# Reading a nanobody interface with ribonuclease P protein

The target is the ribonuclease P protein component from unclassified Bacteroidota, possibly a single domain of it.

Target sequence: MLLTFKKLEHLKSRKSINLLITEGNAFVVFPIKTRWIIVSEAQEVSVKCAFSVPKRKFKKAVDRNYIKRIMREAYRLNKENLLTLFNNKDQKLHLLLTFIGDEMLNYKEIESKIILTLQRLIKLNEKNINSNSDTVS

Starting nanobody sequence: DVQLQASGGGSVQAGGSLRLSCVASQNISEMPYMGWYRQVPGSQRERVALIDDLGTRYAGSVEGRFTISRDNAKNSIYLQMNNLKPEDSAVYYCRAYYDRFYWGQGTQVTVSS

A model of the two together, with the target as the first chain:
């Protein structure tokens, strides 16, 4: 099965990103800071994700683009179990993954942290989502 | 705010050992990153050891000689430095991430030939 990260899975709305920053939940698997929020909006996909590498620590655009690219690739290859948790549910997930480190990392290092990040997201949400889905009346 | 207080520096002969301590004002179990850095005059700080969610990692120049550890009960991280060399002489700093990065004050390590 092809692993993709389609345009519909990108979180692009400034309003949605601002809501994540102001109202979202947060945790850190250093150097990845994750902000996440459950929304009830109509959207075609279960999860939308955005990636950020702040200029404050990385002045060179090429370095920021490299880190952002490998974060996206690691997410793309490892997101399936998270998407399955939200599949066919009324609740949807918005994510912002921010690189908060100040040193360059290679793909393997970033992927290890992304895998842990996704595992923690699943653990934090599996009870709440199951509760909403398991309601029988 | 987090305060970090590093101590344990001093002078030692080459081949000797020192143990640095860093005490935090917040629970270190809530810190996703802690590290030890060093700086010689005229250079940038370089990381020598870290602890995070994947465990411990070391700079190549100190691997096998230095050990980072933590003691949650004492709210402290440590750097055990064995087989010290003159090139290990520097000011050592602890650093942690809690809600942002925080630095400790430096502690001087001087290794004599």
């Amino acid at each position: 099965m092809l692993l993709t990260f389609k345009k519909l899975e990108h979180l692009k709305s400034r309003k949605s990103i601002n809501l994540l920053i102001t109202e979202g939940n947060a945790f850190v698997v250093f150097p990845i800071k994750t902000r996440w929020i459950i929304v009830s909006e109509a959207q075609e996909v279960s999860v939308k994700c955005a990636f950020s590498v702040p200029k404050r620590k990385f002045k060179k655009a090429v370095d920021r683009n490299y880190i952002k690219r490998i974060m996206r690739e690691a997410y793309r290859l490892n997101k399936e179990n998270l998407l399955t948790l939200f599949n066919n549910k009324d609740q949807k997930l918005h994510l912002l993954l921010t690189f908060i480190g100040d040193e360059m990392l290679n793909y393997k290092e970033i992927e290890s942290k992304i895998i842990l990040t996704l595992q923690r997201l699943i653990k934090l949400n599996e009870k709440n989502i199951n509760s909403n889905s398991d309601t029988v009346s | 705010d987090v305060q970090l207080q590093a101590s344990g520096g001093g002078s030692v002969q080459a081949g000797g050992s020192l143990r640095l301590s860093c005490v935090a004002s917040q629970n270190i179990s809530e810190m996703p990153y802690m590290g030890w850095y060093r700086q010689v005059p005229g250079s940038q700080r370089e990381r020598v050891a870290l602890i995070d969610d994947l465990g411990t990692r070391y700079a190549g120049s100190v691997e096998g000689r230095f050990t980072i550890s933590r003691d949650n009960a004492k709210n402290s991280i440590y750097l055990q430095m064995n087989n010290l060399k003159p090139e290990d002489s520097a000011v050592y700093y602890c650093r942690a991430y809690y809600d942002r990065f925080y630095w400790g004050q430096g502690t001087q390590v001087t290794v004599s030939s």

All structures here are computed models of the binder with its target, and every outcome is a prediction drawn from them rather than a measurement.

## The binding loops around target V28 and F30

Round 1. What does P32M+D52Q+F101V do to the starting binder?

Result: Predicted affinity is much lower, so the starting design remains the incumbent. In that design, binder P32 in CDR1 rests on target V28, D52 in CDR2 forms a salt bridge with target K113, and F101 in CDR3 lies against target F30. Glutamine removes a charge and valine offers less packing surface, but the variant has no reliable placement from which to read new contacts.

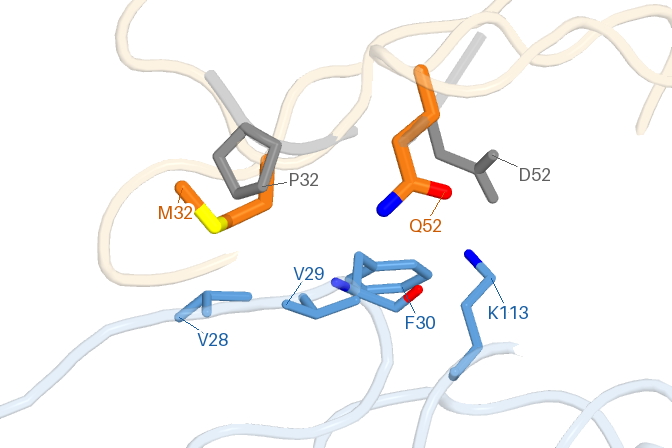
Binder changes P32M+D52Q are laid onto the incumbent's pose near target V28, F30 and K113, with old side chains gray, new ones orange and target residues blue. In every panel, a dashed line is a polar contact in that particular model; the description keeps to bonds found in a majority of the models.

Round 2. How does the binder fare with P32I+Y97M?

Result: The pair is predicted to be severely damaging. Binder P32 touches target V28, while Y97 in CDR3 spans target V28, F30 and I100. The variant settles into no clear pose. Both replacements are hydrophobic, so proline's rigidity or tyrosine's flat ring may matter more than nonpolar character alone.

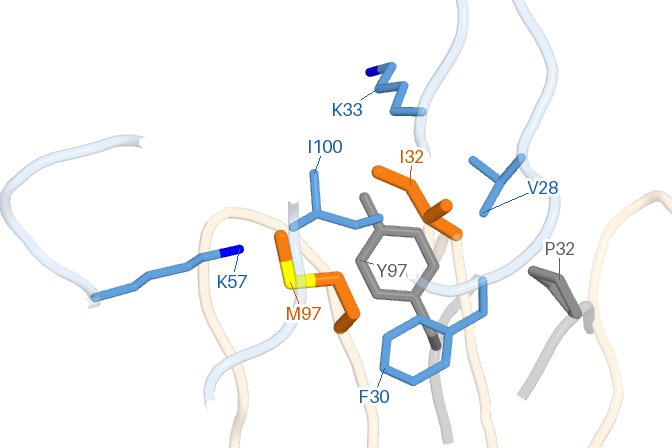
Binder changes Y97M+P32I appear with target V28, F30, K33 and I100.

Round 3. What follows from R95N+F101Y in CDR3?

Result: Predicted affinity falls steeply. Binder R95 pairs with target D102, a salt bridge that short, neutral asparagine cannot make. Tyrosine adds a hydroxyl to the ring that meets target F30. Either change could be responsible, and the variant's position is too uncertain to separate them.

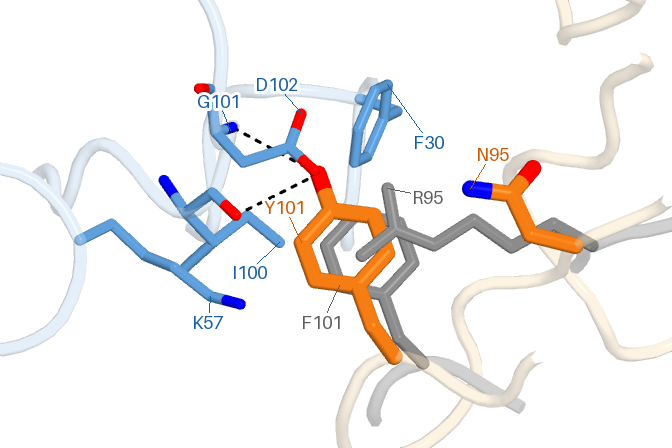
Binder changes F101Y+R95N are shown beside target F30, G101 and D102.

Round 4. What is the effect of Y33I+L54M+Y97W?

Result: This combination is predicted to be highly damaging. In the incumbent, binder Y33 and Y97 both touch target F30, and binder L54 lies against target S112, K113 and L116. The changes remove one ring, enlarge another and make a branched side chain linear. Poorer shape matching is plausible, although no dependable complex emerges to show it.

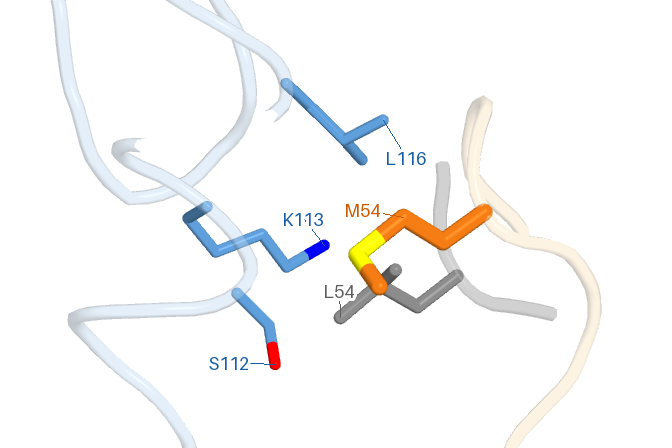
Binder change L54M is shown with target S112, K113 and L116.

## Charged contacts and their hydrophobic neighbours

Round 5. How does Y33D+D52L+R95L compare with the incumbent?

Result: Its predicted affinity is far lower, and its pose is unresolved. The leucines cannot keep the salt bridges from binder D52 to target K113 and from binder R95 to target D102. Aspartate also puts a charge where binder Y33 meets nonpolar target F30, probably a poor setting for it.

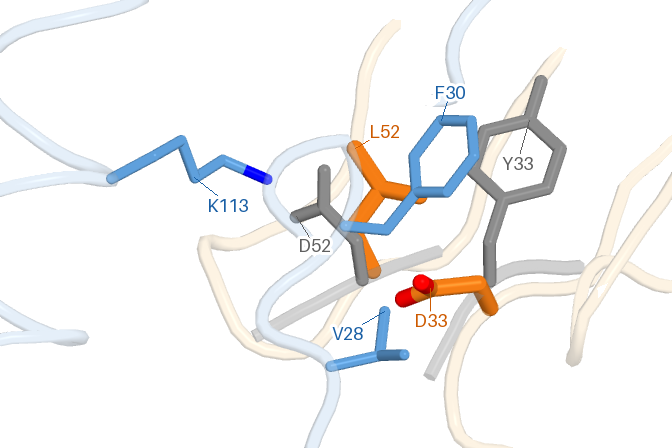
Binder changes Y33D+D52L are overlaid on the incumbent's pose near target V28, F30 and K113.

Round 6. What happens with D53I+R95Y?

Result: The changes are predicted to be strongly damaging. Binder D53 touches target V29 and pairs with target R120, while binder R95 pairs with target D102. Both replacements are uncharged, so lost charge pairing may explain why the variant finds no convincing fit.

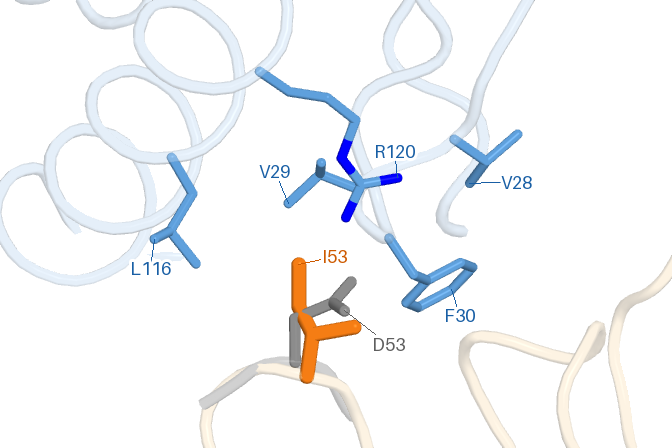
Binder change D53I is placed on the incumbent's pose beside target V29, L116 and R120.

Round 7. Where does D52V+L54Y+Y97F leave the binder?

Result: Predicted affinity is far below the incumbent's. Valine gives up the salt bridge to target K113, tyrosine brings a bulky ring to the contact with target L116, and phenylalanine removes the hydroxyl of binder Y97. With no trustworthy pose, the loss cannot be assigned to one change.

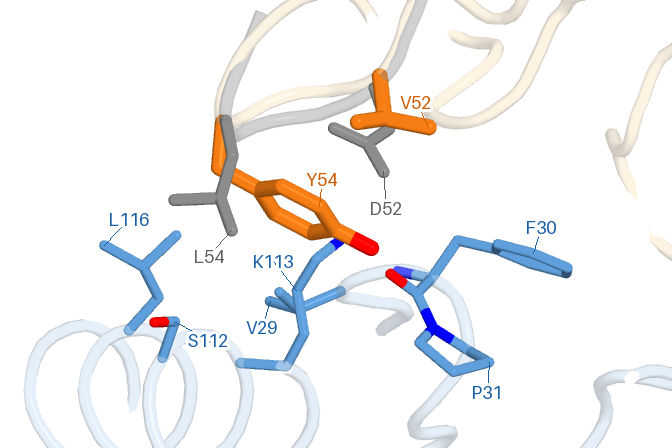
Binder changes L54Y+D52V are laid onto the incumbent's pose near target F30, S112, K113 and L116.

Round 8. What does Y33F+R57S+F101L do?

Result: Predicted affinity is higher, and this variant becomes the incumbent, carrying all three changes forward. Binder F33 keeps the contact with target F30. Binder R57 in CDR2 sits near positively charged target K113, whereas serine makes no lasting contact, which probably relieves repulsion. Binder L101 still touches target F30 and also reaches target G101 and D102.

The binder also shifts. Its D52 now donates or accepts a hydrogen bond at the backbone of target F30, and its D53 rests on target F27 and forms a backbone-to-backbone hydrogen bond with target V28. In exchange, binder D53 leaves target V29, and the salt bridges from binder R47 to target E103 and from binder D52 to target K113 disappear. Closer engagement of the target strand may outweigh those losses, but no single change can take the credit.

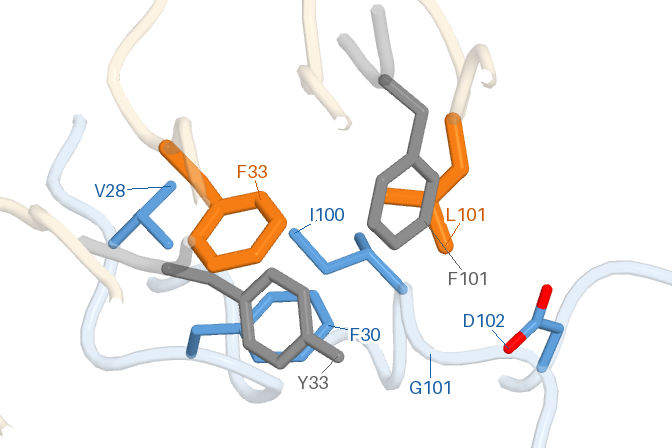
Binder changes F101L+Y33F appear with target V28, F30, G101 and D102.

Round 9. How does the new incumbent respond to R95L+Y97S?

Result: The pair is predicted to be very damaging. In the shifted pose, binder R95 still pairs with target D102, and binder Y97 lies against target K33 and I100. The variant cannot be placed reliably, perhaps because CDR3 loses a charge and a broad packing surface together.

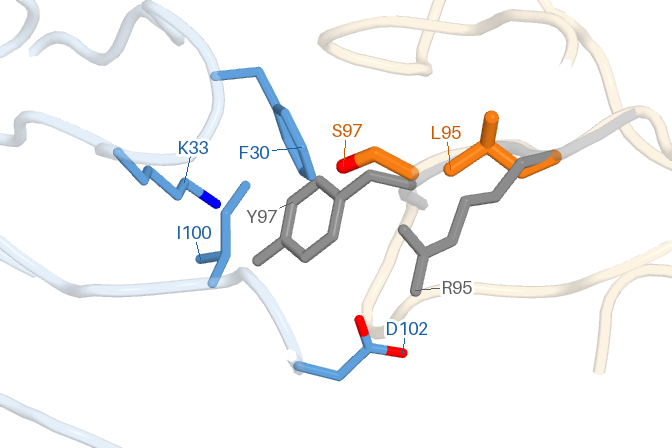
Binder changes Y97S+R95L are overlaid on the incumbent's pose beside target K33, I100 and D102.

## The target strand from F27 to V29 and its surroundings

Round 10. What comes of L50F+D53F in CDR2?

Result: Predicted affinity drops sharply. Binder L50 only grazes target F30, and F50 makes no persistent contact. Binder F53 touches target V29, but lacks aspartate's contact with target F27 and its hydrogen bonds to the backbone of target V28.

The pose moves, and binder D52 loses its bond to the backbone of target F30, while binder L54 and Y97 leave target V29 and K33, respectively. The salt bridges to target E103 and K113 return, and binder Y37 gains a hydrogen bond to target E103. These gains apparently cannot replace the hold on the strand.

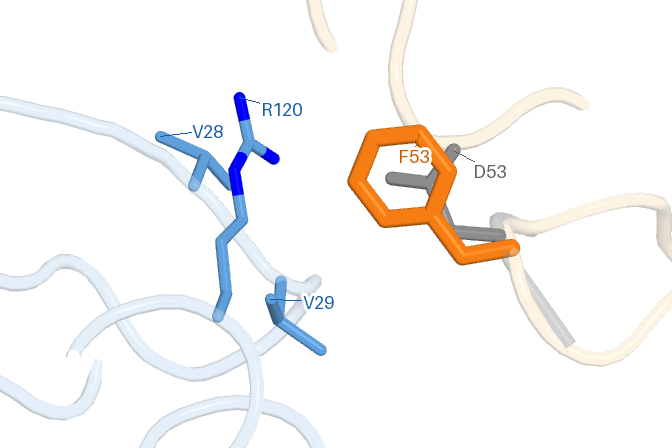
Binder change D53F is shown near target V28, V29 and R120, with the incumbent laid onto the variant's pose.

Round 11. What is the effect of P32R+F33L in CDR1?

Result: These changes are predicted to be severely damaging, and no clear pose remains. Binder P32 and F33 cover target V28 and F30. Long, charged arginine seems ill suited to this nonpolar patch, and leucine may not reproduce the ring's packing.

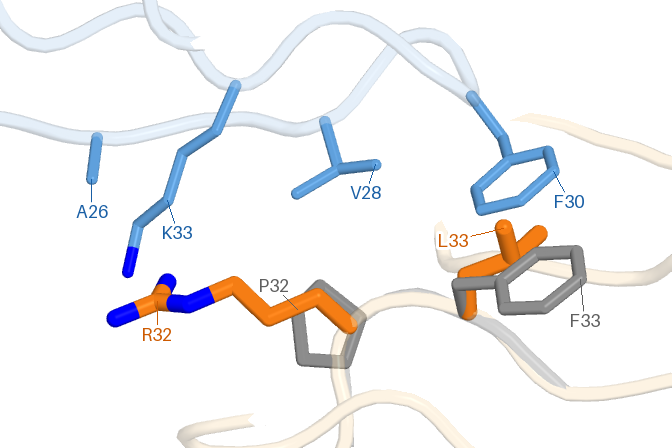
Binder changes F33L+P32R are placed on the incumbent's pose near target V28, F30 and K33.

Round 12. How does L54H+Y97R fare?

Result: Predicted affinity is much lower. Binder L54 nestles against target V29 and L116, which probably suit leucine better than polar histidine. Replacing binder Y97 with arginine could bring a positive charge up to target K33. Both explanations rest on the incumbent, since the variant's placement is uncertain.

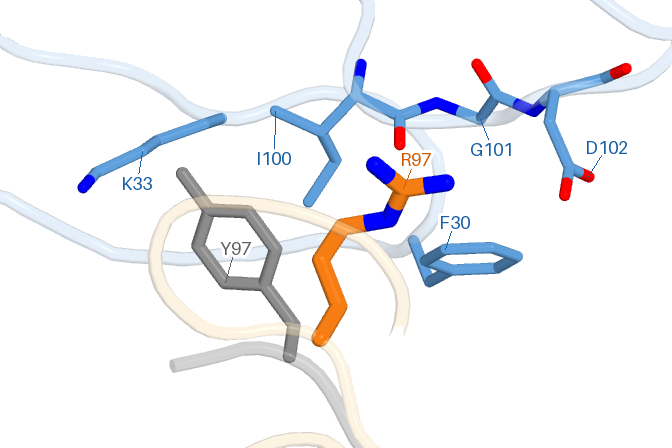
Binder change Y97R is laid onto the incumbent's pose beside target F30, K33, I100 and D102.

Round 13. What follows from D53E+Y97F?

Result: The pair is predicted to be highly damaging, although both changes are conservative. Glutamate's extra length may spoil the hydrogen bonding between binder D53 and the backbone of target V28. Phenylalanine keeps the ring that meets target K33 and I100 but lacks the hydroxyl. No dependable pose shows which difference matters.

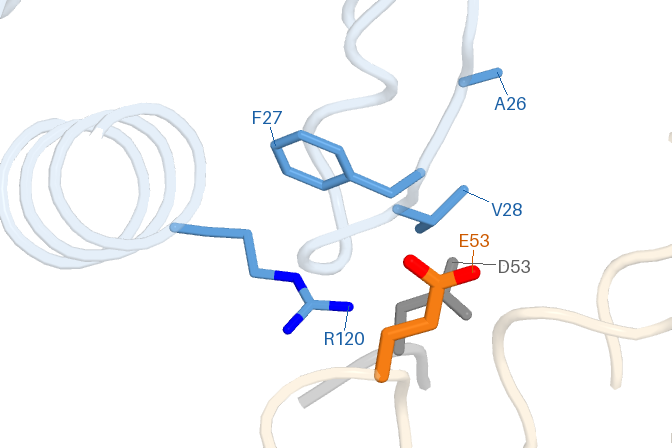
Binder change D53E appears with target A26, F27, V28 and R120.

## The rim and centre of the interface

Round 14. What happens with D52W+R100L?

Result: Predicted affinity falls a long way, and the variant has no settled pose. Binder R100 in CDR3 touches target R56, so leucine removes a possible repulsion but may also sacrifice packing. Binder D52 fits against target V28 and bonds to the backbone of target F30, where tryptophan may be too large.

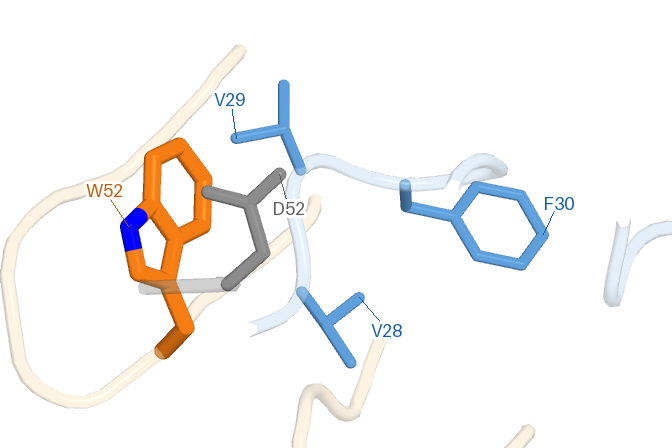
Binder change D52W is overlaid on the incumbent's pose near target V28, V29 and F30.

Round 15. How does L50W+Y98K compare with the incumbent?

Result: The pair is predicted to be advantageous, and both changes pass into the new incumbent. Binder L50 brushes target F30, but W50 has no steady partner on the target, and neither does tyrosine or lysine at binder position 98 in CDR3. Elsewhere, binder framework residue R47 comes to rest on target F30, while binder R95 approaches like-charged target K57. An indirect effect is possible, but the contacts do not clearly explain the gain.

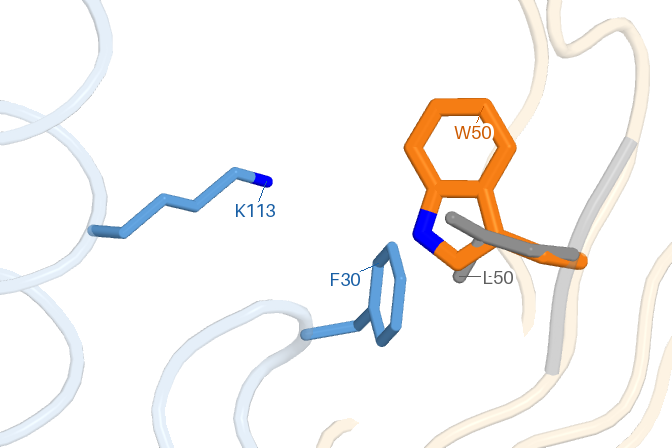
Binder change L50W is shown with target F30 and K113.

Round 16. What does F33I+R95S+Y97N do?

Result: Predicted affinity is far lower. The changes remove the binder ring on target F30, the charge paired with target D102, and the ring against target K33 and I100. The smaller replacements probably cannot supply these interactions, and no reliable complex emerges.

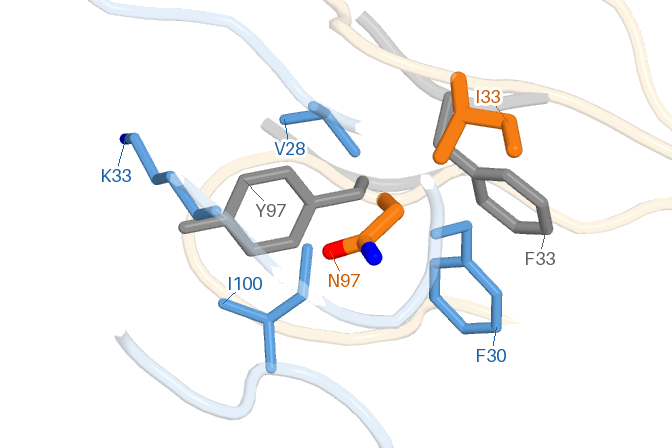
Binder changes Y97N+F33I are placed on the incumbent's pose beside target F30, K33 and I100.

Round 17. How does the binder respond to F33L+L54F+Y97T?

Result: The combination is predicted to be strongly damaging. Binder L54 fits among target V29, L116 and R120, where phenylalanine may be crowded. Binder positions 33 and 97 also lose the rings that meet target F30 and I100, respectively. The new contacts cannot be established.

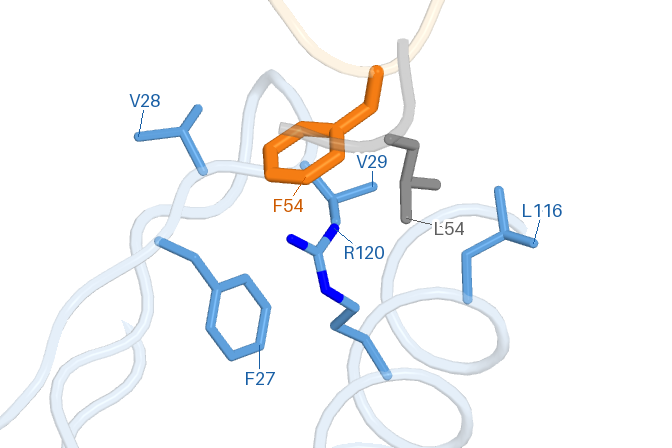
Binder change L54F appears with target F27, V29, L116 and R120.

Round 18. What comes of P32L+D52W+D53I?

Result: Predicted affinity is much lower, so the incumbent stands. Binder P32 touches target V28, binder D52 bonds to the backbone of target F30, and binder D53 bonds to target V28 and R120. Larger hydrophobic side chains probably disrupt this close polar fit, though the variant's pose is undetermined.

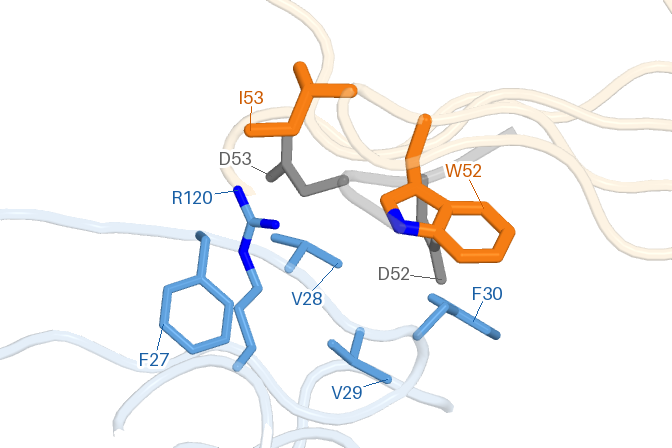
Binder changes D52W+D53I are laid onto the incumbent's pose near target F27, V28, F30 and R120.

## The whole interface

The best design is the round 15 variant, carrying Y33F+L50W+R57S+Y98K+F101L. Its predicted affinity is much higher than the starting design's, and its interface is modelled with confidence.

Final nanobody sequence: DVQLQASGGGSVQAGGSLRLSCVASQNISEMPFMGWYRQVPGSQRERVAWIDDLGTSYAGSVEGRFTISRDNAKNSIYLQMNNLKPEDSAVYYCRAYKDRLYWGQGTQVTVSS

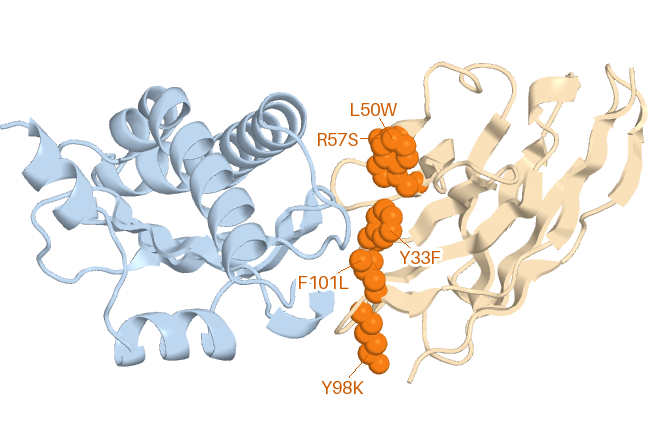
The final complex shows the target in pale blue and the binder in pale orange, with side chains that differ from the start as orange spheres.

The predictions favor a binder that covers target V28 and F30 with nonpolar surface while hydrogen bonding to their backbone. Binder P32, F33 and L101 supply the cover, helped by R47, and the short aspartates at binder positions 52 and 53 supply the bonds. Around this centre, the favored design has a leucine at binder position 54 against target V29 and L116, an arginine at 95 paired with target D102, and a tyrosine at 97 against target K33 and I100.

Small, neutral S57 on the binder appears preferable to a positive charge near target K113, while binder W50 and K98 are favored together for reasons that remain unclear. The predictions argue against bulky replacements at binder positions 52 to 54, loss of the proline at 32 or the ring at 33, and replacement of R95 or Y97. Because every round combines changes, each of these preferences is an inference from combinations rather than an isolated effect.